User: What chemical problem does this site on the growth inhibitor PemK, from Sphingomonadaceae, pose for a 63-residue minibinder?

Target: MTTTSSWTKPQPGQIIRYVYLWRWEHEGGREDGRKIRPCLVVATYEHRGFLRVITAPLTTRDYTPENSIVIPQPVIDKLRLDPRARIIWNDLNEFTWVGPDVRAGTDGSPLIGHLPEKLWRLVINKIIEHRVPPTRRSK

Starting binder: DIIRYYYARPIDQDRARRILRRELRDNPGITFEVAKKSVTFRKEGAFTEKELNLIFTAARRAA

The two are predicted to dock like this:
């Protein structure tokens, strides 16, 4: 059994398995996401002795060219992502590490891999430009 | 209240100080300290939602 205390701290640029809660779902009253999805770590910070993590989701559908960033095919191949996946920059979750929504893969780790720095910086630049606020998860 | 924002790589500390001073100009109750791979923000009382968004934007620009 893998304990969550053995997982290393996340860093910006990492893709982790996370049960993501869309802003529209949260505004509609939901407190729990519907499924595990790959999510990009965009920031981490420490507050009141807890590590906080901000993530952006990857999705294969329900996106527009304007709200998403294309993932180059070599990155798709390396990380074994769905080739239709894009990174959504205008919806974010914030939670306390580790929390109940970070999930292990078959290898016992939540880590899927790392995006190239130029790619995840494009995502961060969009978040900054549009002042995208996170949905703060209660857990 | 204290927040320490982390960076994946060392930052240009002098540049970061200039950016943070500019971004927090209208919020004198928020102070900051720049380190090699982090910035620490401090204020009396709890950070509001608006203040959190402000300091995260500022910290991201300082990277």
């Amino acid at each position: 059994m893998t304990t969550t205390s053995s997982w290393t701290k996340p860093q910006p640029g990492q893709i982790i398995r996370y049960v993501y809660l869309w802003r529209w779902e949260h505004e509609g009253g939901r407190e729990d996401g519907r499924k595990i999805r790959p999510c990009l770590v965009v920031a981490t910070y420490e507050h009141r002795g807890f590590l906080r993590v901000i993530t952006a989701p990857l999705t294969t559908r329900d996106y527009t060219p304007e709200n998403s960033i294309v993932i180059p095919q070599p990155v798709i191949d390396k990380l074994r992502l769905d080739p239709r996946a894009r990174i959504i920059w205008n919806d974010l979750n914030e939670f306390t590490w580790v929390g109940p929504d970070v999930r292990a893969g078959t290898d016992g780790s939540p880590l899927i891999g790392h995006l190239p720095e130029k790619l995840w910086r494009l995502v961060i630049n969009k978040i900054i430009e549009h002042r995208v606020p996170p949905t703060r998860r209660s857990k | 209240d204290i927040i320490r924002y982390y960076y994946a790589r060392p930052i240009d500390q002098d540049r970061a100080r200039r950016i943070l001073r500019r971004e927090l100009r209208d919020n004198p109750g928020i102070t900051f300290e720049v380190a090699k791979k982090s910035v620490t923000f401090r204020k009396e009382g709890a950070f509001t939602e608006k203040e959190l968004n402000l300091i995260f934007t500022a910290a991201r620009r300082a990277a």

Model: The site combines a strand edge, whose backbone needs hydrogen-bond partners, with hydrophobic side chains and charges of both signs. The starting binder pairs its first strand with target Thr44 and Glu46 and lays its second helix against target Tyr45, Ile124 and Ile128. All structures here, and all gains, losses and neutral effects, are computed estimates rather than measurements.

User: Briefly, what does swapping binder Ala63 to Glu do for binding?

Model: It greatly improves predicted binding. Alanine only grazes target Arg121, whereas glutamate rests against it and forms a salt bridge, plausibly securing the binder's tail. Binder Phe56 also shifts from target Tyr45 to Val42, Ala43 and Ile54, which may contribute. This variant becomes the baseline, the design that further swaps are made on and compared with.

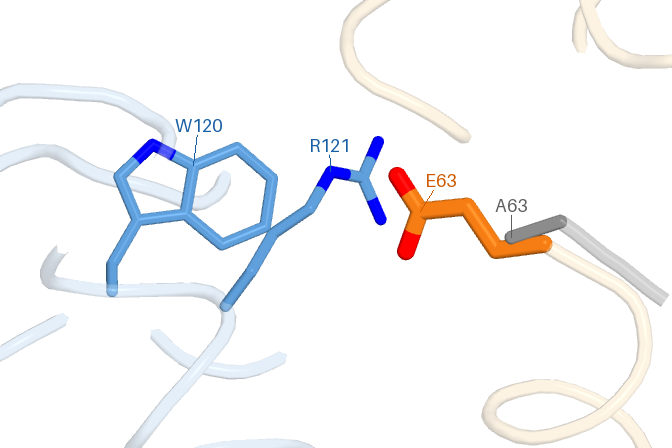
Binder Ala63 to Glu, with the old side chain gray, the new one orange, and target Trp120 and Arg121 blue. The close-ups each come from a single predicted structure, whose polar contacts are dashed; the text goes by what most predictions agree on, which may be fewer bonds.

User: If we swap binder Phe56 to His, does it hold the target any differently?

Model: Yes, its predicted hold is far weaker. From the second helix, phenylalanine reaches a hydrophobic cluster of target Val42, Ala43, Ile54, Leu92, Ile127 and Pro134. Histidine keeps only Ile54, and its smaller, more polar ring probably suits this surface poorly. Phe56 stays.

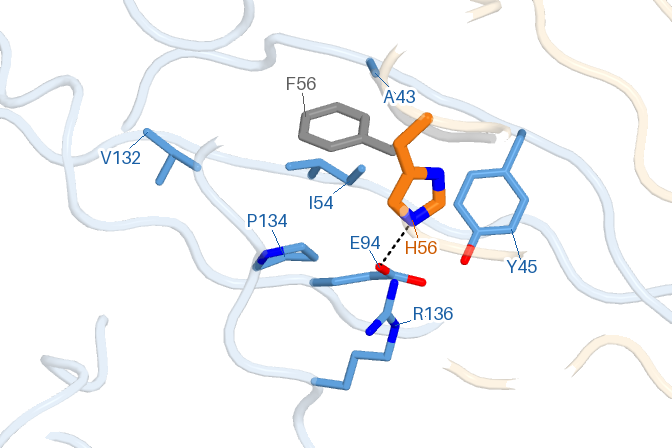
Binder Phe56 to His, with target residues including Ala43, Ile54 and Pro134.

User: True or false: Tyr5 to Phe makes the binder weaker.

Model: True, it is predicted to be weaker. This first-strand tyrosine lies against target Ala43 and Tyr45. Phenylalanine keeps Tyr45 but loses Ala43, which suggests that the hydroxyl supplies useful reach or helps position the ring. The baseline keeps Tyr5.

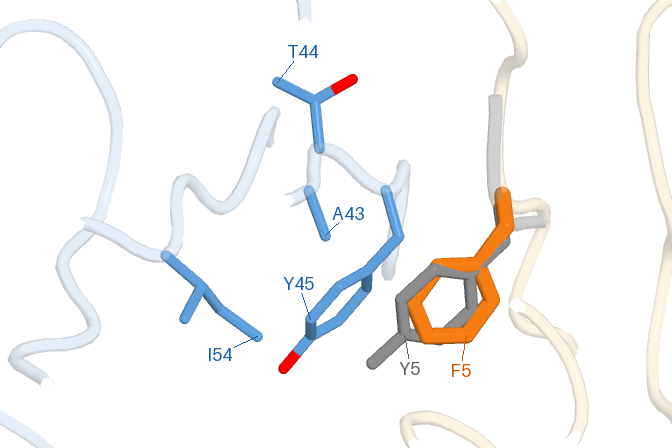
Binder Tyr5 to Phe, with target Ala43, Thr44, Tyr45 and Ile54.

User: True or false: binder Arg4 to Glu would boost affinity.

Model: False; computed affinity goes down. The backbone hydrogen bond from this strand position to target Glu46 survives, but the swap puts a negative side chain near that glutamate. Repulsion may contribute to the loss, and Arg4 is retained.

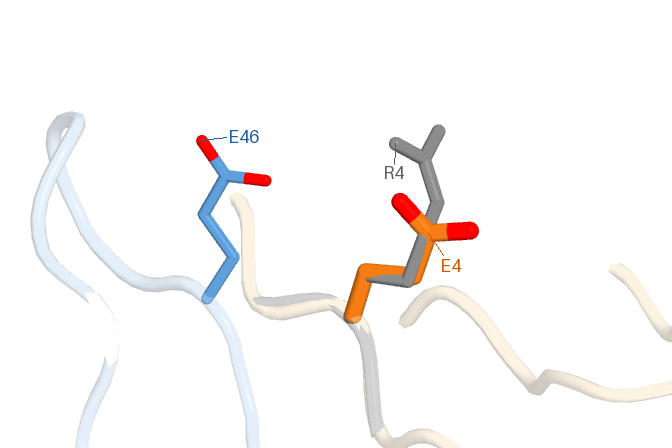
Binder Arg4 to Glu, with target Glu46.

User: Could binder Asp1 to Thr strengthen binding?

Model: No, it is expected to reduce binding sharply. At the start of the first strand, aspartate hydrogen-bonds to target His47 and forms a salt bridge with target Arg48. Neutral threonine cannot replace that charge pairing, a possible cause, but its placement is too uncertain to describe new contacts. Asp1 remains.

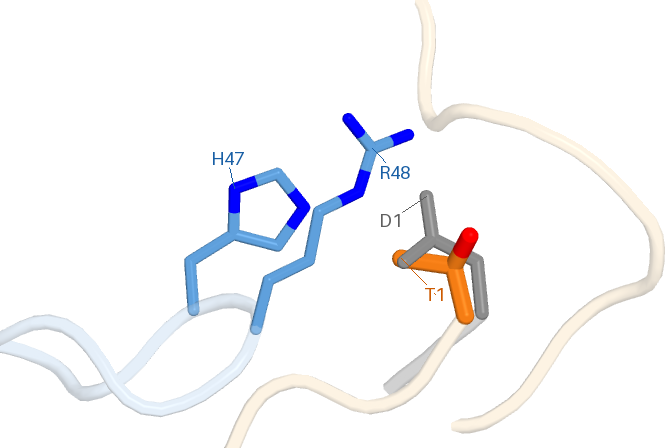
Binder Asp1 to Thr, with target His47 and Arg48.

User: Does binder Arg9 to Lys improve recognition of the target?

Model: No, modelled recognition is far worse. In the loop after the first strand, either residue forms a salt bridge with target Glu117, so the local contacts do not explain the drop. Changes farther away may matter: binder Phe56 loses target Leu92 and Pro134, and binder Arg60 loses its hydrogen bond to the backbone of target Val42. Arg9 stays.

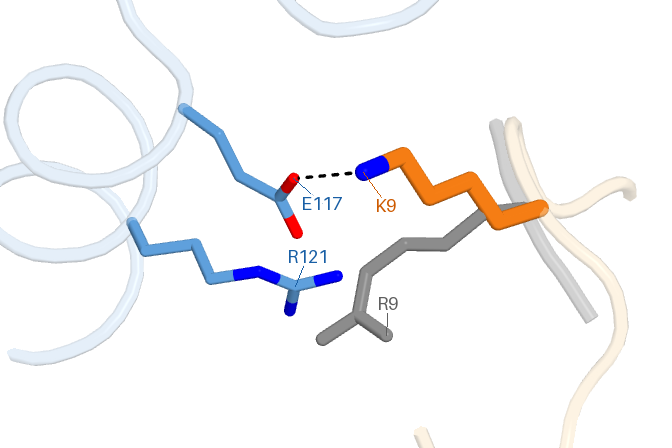
Binder Arg9 to Lys, with target Glu117 and Arg121.

User: In brief, how does binder Ala46 to Glu affect binding?

Model: It severely impairs predicted binding. The loop alanine scarcely reaches target Arg48, and glutamate gains a salt bridge to it. However, binder Phe56 loses target Val42, Leu92 and Ile127. The new charge pair may be worth less than that hydrophobic packing, and the baseline keeps alanine.

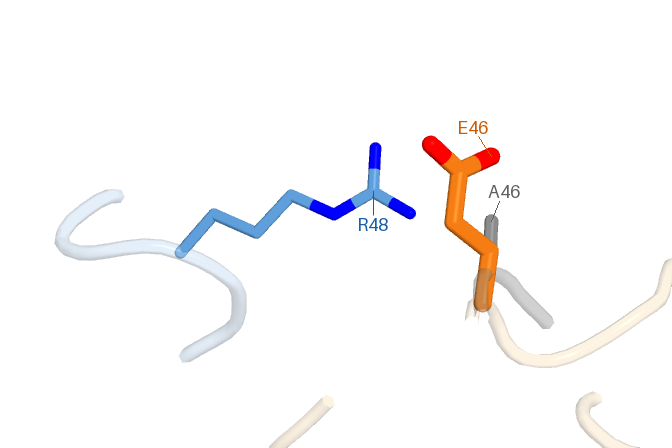
Binder Ala46 to Glu, with target Arg48.

User: If we swap binder Arg4 to Lys, does its grip change?

Model: Yes, the computed grip is much looser. The backbone bond to target Glu46 persists, while binder Arg9 loses packing against target Glu117, and binder Phe56 against target Val42 and Leu92. Since lysine and glutamate both do worse, charge alone cannot explain the preference for arginine, which stays.

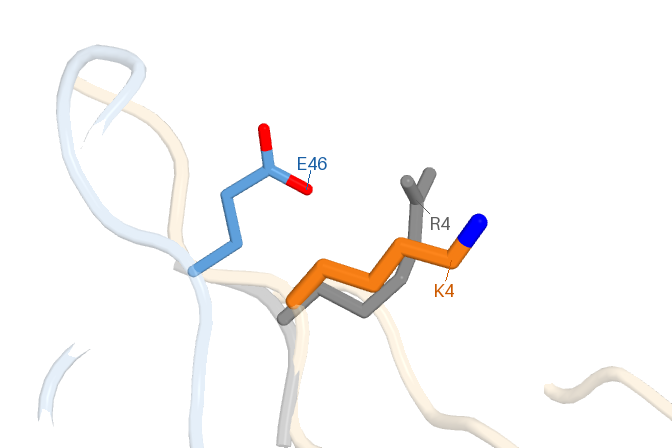
Binder Arg4 to Lys, with target Glu46.

User: True or false: Ala8 to Val weakens the binder.

Model: True, predicted binding weakens. Valine sits against target Pro12, which this loop alanine only brushes. Elsewhere, binder Phe56 and Arg60 lose contacts with target Val42, and binder Arg9 loses packing against target Glu117. Valine's branching next to the backbone may disturb the fit. Ala8 is kept.

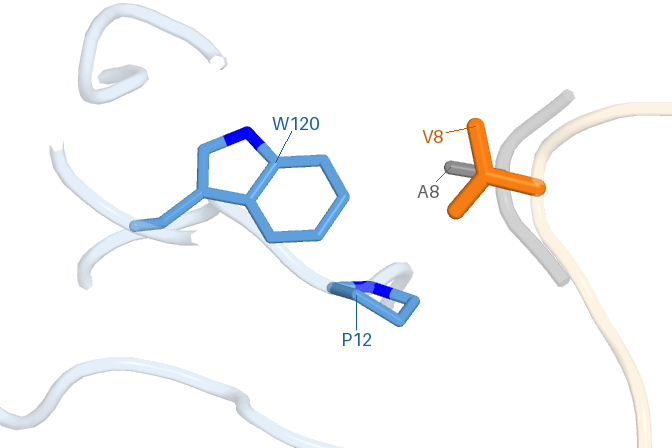
Binder Ala8 to Val, with target Pro12 and Trp120.

User: True or false: binder Arg9 to Phe would raise affinity.

Model: False; predicted affinity stays about level. Phenylalanine gives up the salt bridge to target Glu117 but lies against both that residue and target Trp120, while other contacts rearrange. Aromatic packing may offset the lost pairing. Together with the lysine variant, this suggests that positive charge here is neither necessary nor sufficient. The baseline keeps Arg9.

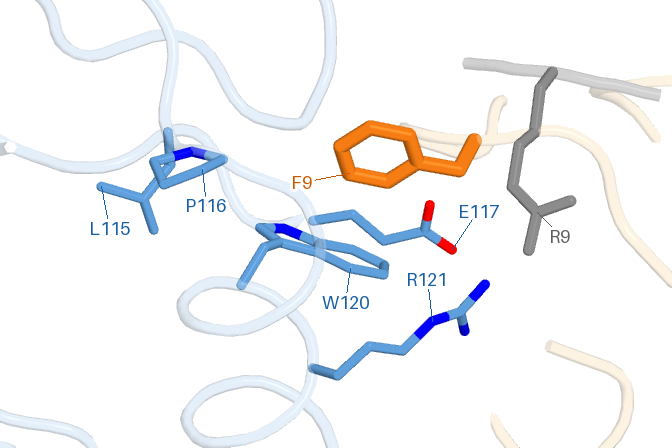
Binder Arg9 to Phe, with target residues including Glu117 and Trp120.

User: Could binder Tyr5 to Met boost binding?

Model: No, it is predicted to reduce binding greatly. Like phenylalanine, methionine keeps target Tyr45 and loses Ala43. Here binder Phe56 also loses target Val42, Leu92 and Pro134. Both swaps suggest that tyrosine's full shape matters, with the ring perhaps supporting nearby packing. Tyr5 stays.

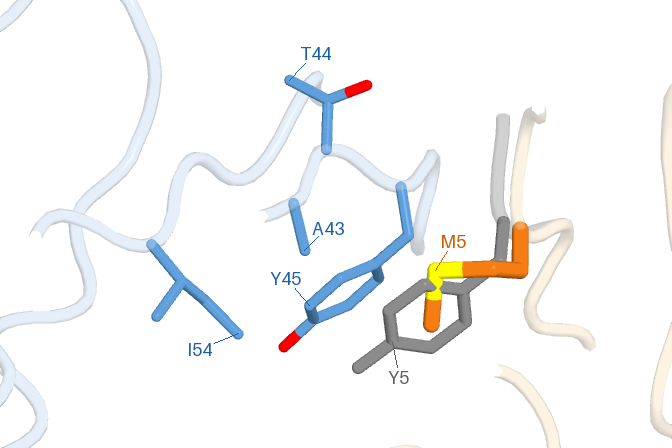
Binder Tyr5 to Met, with target Ala43, Thr44, Tyr45 and Ile54.

User: Does binder Arg60 to Leu confer better recognition?

Model: Yes, modelled recognition improves. On the second helix, arginine hydrogen-bonds to the backbone of target Val42 and touches target Ala43, Ile124 and Ile128. Leucine gives up that bond and nestles among target Val42, Ile124, Ile127 and Ile128, probably covering this hydrophobic patch without the cost of burying a charge. Binder Thr57 also gains target Ile128 and Arg131, and binder Glu63 gains target Trp120, though some packing elsewhere is lost. The baseline now carries Leu60 and Glu63.

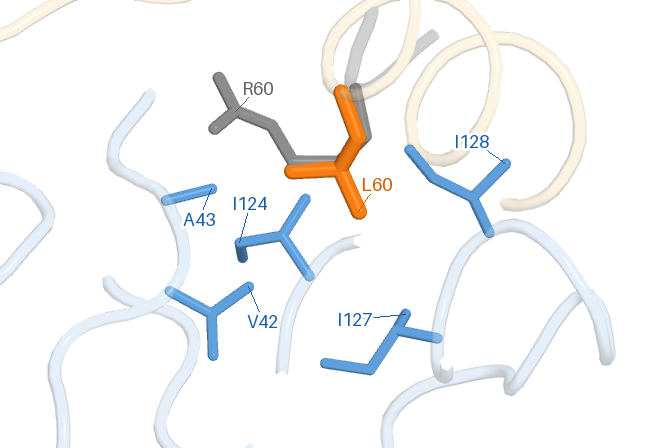
Binder Arg60 to Leu, with target Val42, Ala43, Ile124, Ile127 and Ile128.

User: Briefly, what does binder Tyr6 to Leu do for binding?

Model: It has little predicted effect. Leucine loses tyrosine's hydrogen bond to target Glu46 and its contact with target Leu51, but still touches Glu46 and keeps the backbone bond to target Thr44. Binder Arg4 gains a salt bridge with target Glu46, which may compensate. Tyr6 remains.

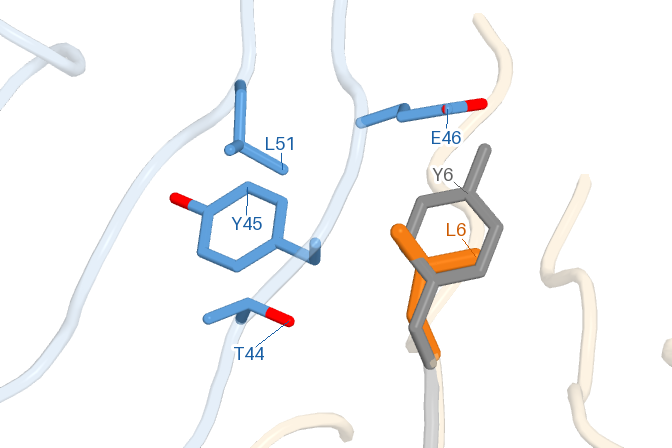
Binder Tyr6 to Leu, with target Thr44, Tyr45, Glu46 and Leu51.

User: If we swap binder Glu49 to Tyr, does it hold on any differently?

Model: Not really; the computed hold is much the same. This second-helix glutamate forms a salt bridge with target Arg136, whereas tyrosine leans against that arginine. Aromatic rings often associate with arginine, so the interactions may be of similar value. Glu49 stays.

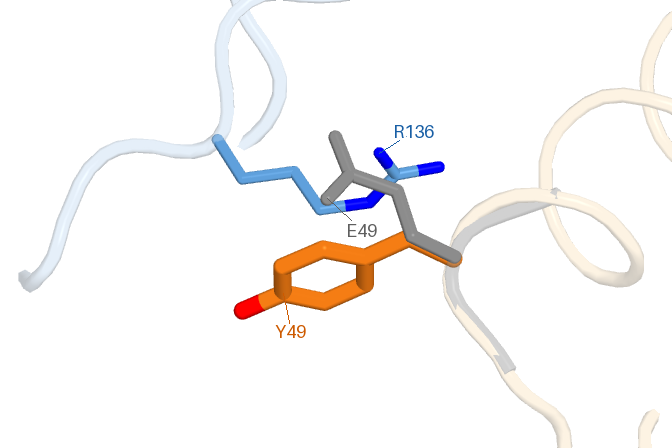
Binder Glu49 to Tyr, with target Arg136.

User: True or false: Ala8 to Leu makes the binder weaker.

Model: False; predicted binding hardly shifts. Alanine skims target Gln11 and Pro12, while leucine makes fuller contact with Gln11. Lost contacts elsewhere, with target Leu51, Trp120 and Ile128, may cancel that gain. Leucine branches farther from the backbone than valine and may fit more easily, though the two swaps have different baselines. Ala8 is retained.

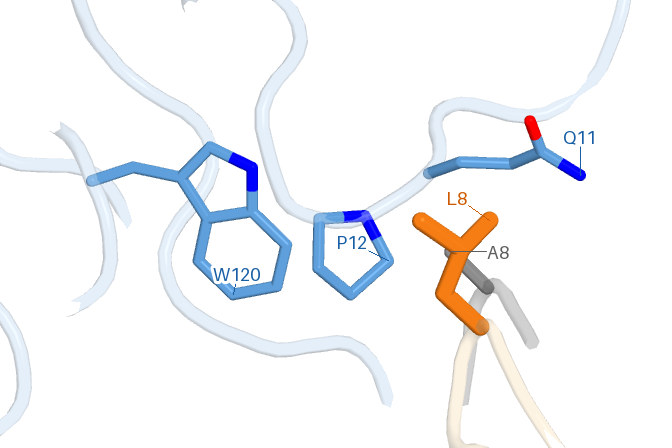
Binder Ala8 to Leu, with target Gln11, Pro12 and Trp120.

User: True or false: binder Arg61 to Lys would boost affinity.

Model: False; expected affinity is about unchanged. Both side chains reach from the second helix to target Ile128, which may be what matters here. Lysine sits near the like charge of target Arg131, and binder Glu63 loses its salt bridge to target Arg121, without a clear penalty. That bridge may therefore be only part of Glu63's benefit. Arg61 stays.

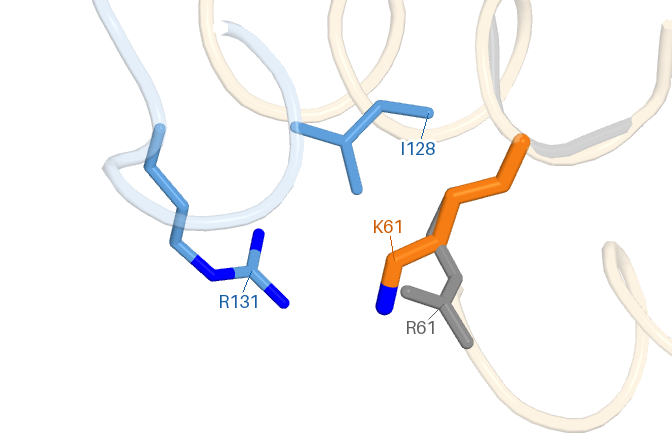
Binder Arg61 to Lys, with target Ile128 and Arg131.

User: Which variant ranks best overall?

Model: The one combining Ala63 to Glu with Arg60 to Leu. Its predicted binding is far better than the starting design's, and its interface is modelled with confidence.

Final binder: DIIRYYYARPIDQDRARRILRRELRDNPGITFEVAKKSVTFRKEGAFTEKELNLIFTAALRAE

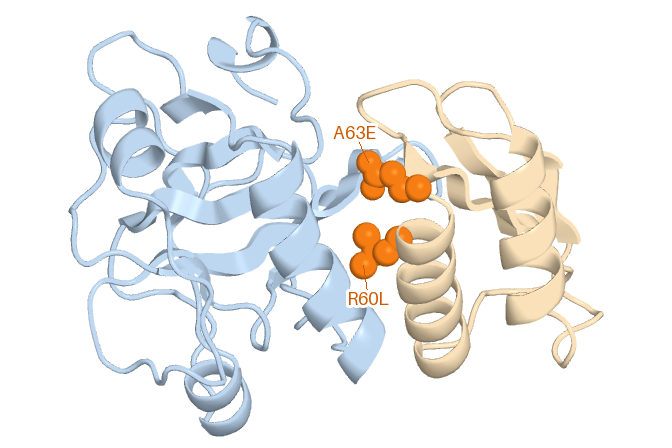
The whole final complex, with the target pale blue, the binder pale orange, and the changed binder side chains, Leu60 and Glu63, as orange spheres.

User: What does this target want from a binder?

Model: The predictions favor a strand paired through the backbone of binder positions 4 and 6 with target Glu46 and Thr44. Along it, they prefer acidic Asp1 beside target His47 and Arg48, arginine at position 4, and tyrosine at position 5 spanning target Ala43 and Tyr45. On the second helix, they favor a large nonpolar ring at 56 and an aliphatic side chain at 60, covering the patch around target Val42 and Ile127. At the tail, they favor glutamate at 63 near target Arg121.

There is some latitude: leucine at binder position 6 or 8, phenylalanine at 9, tyrosine at 49 and lysine at 61 each leave predicted binding about level.

The predictions argue against a smaller polar ring at binder position 56, removing the acid at 1, shortening the side chain at 5, valine at 8, glutamate at 4 or 46, and even the seemingly mild lysine at 4 or 9. An added local contact can come with poorer packing around binder Phe56, so each swap is best judged across the whole interface.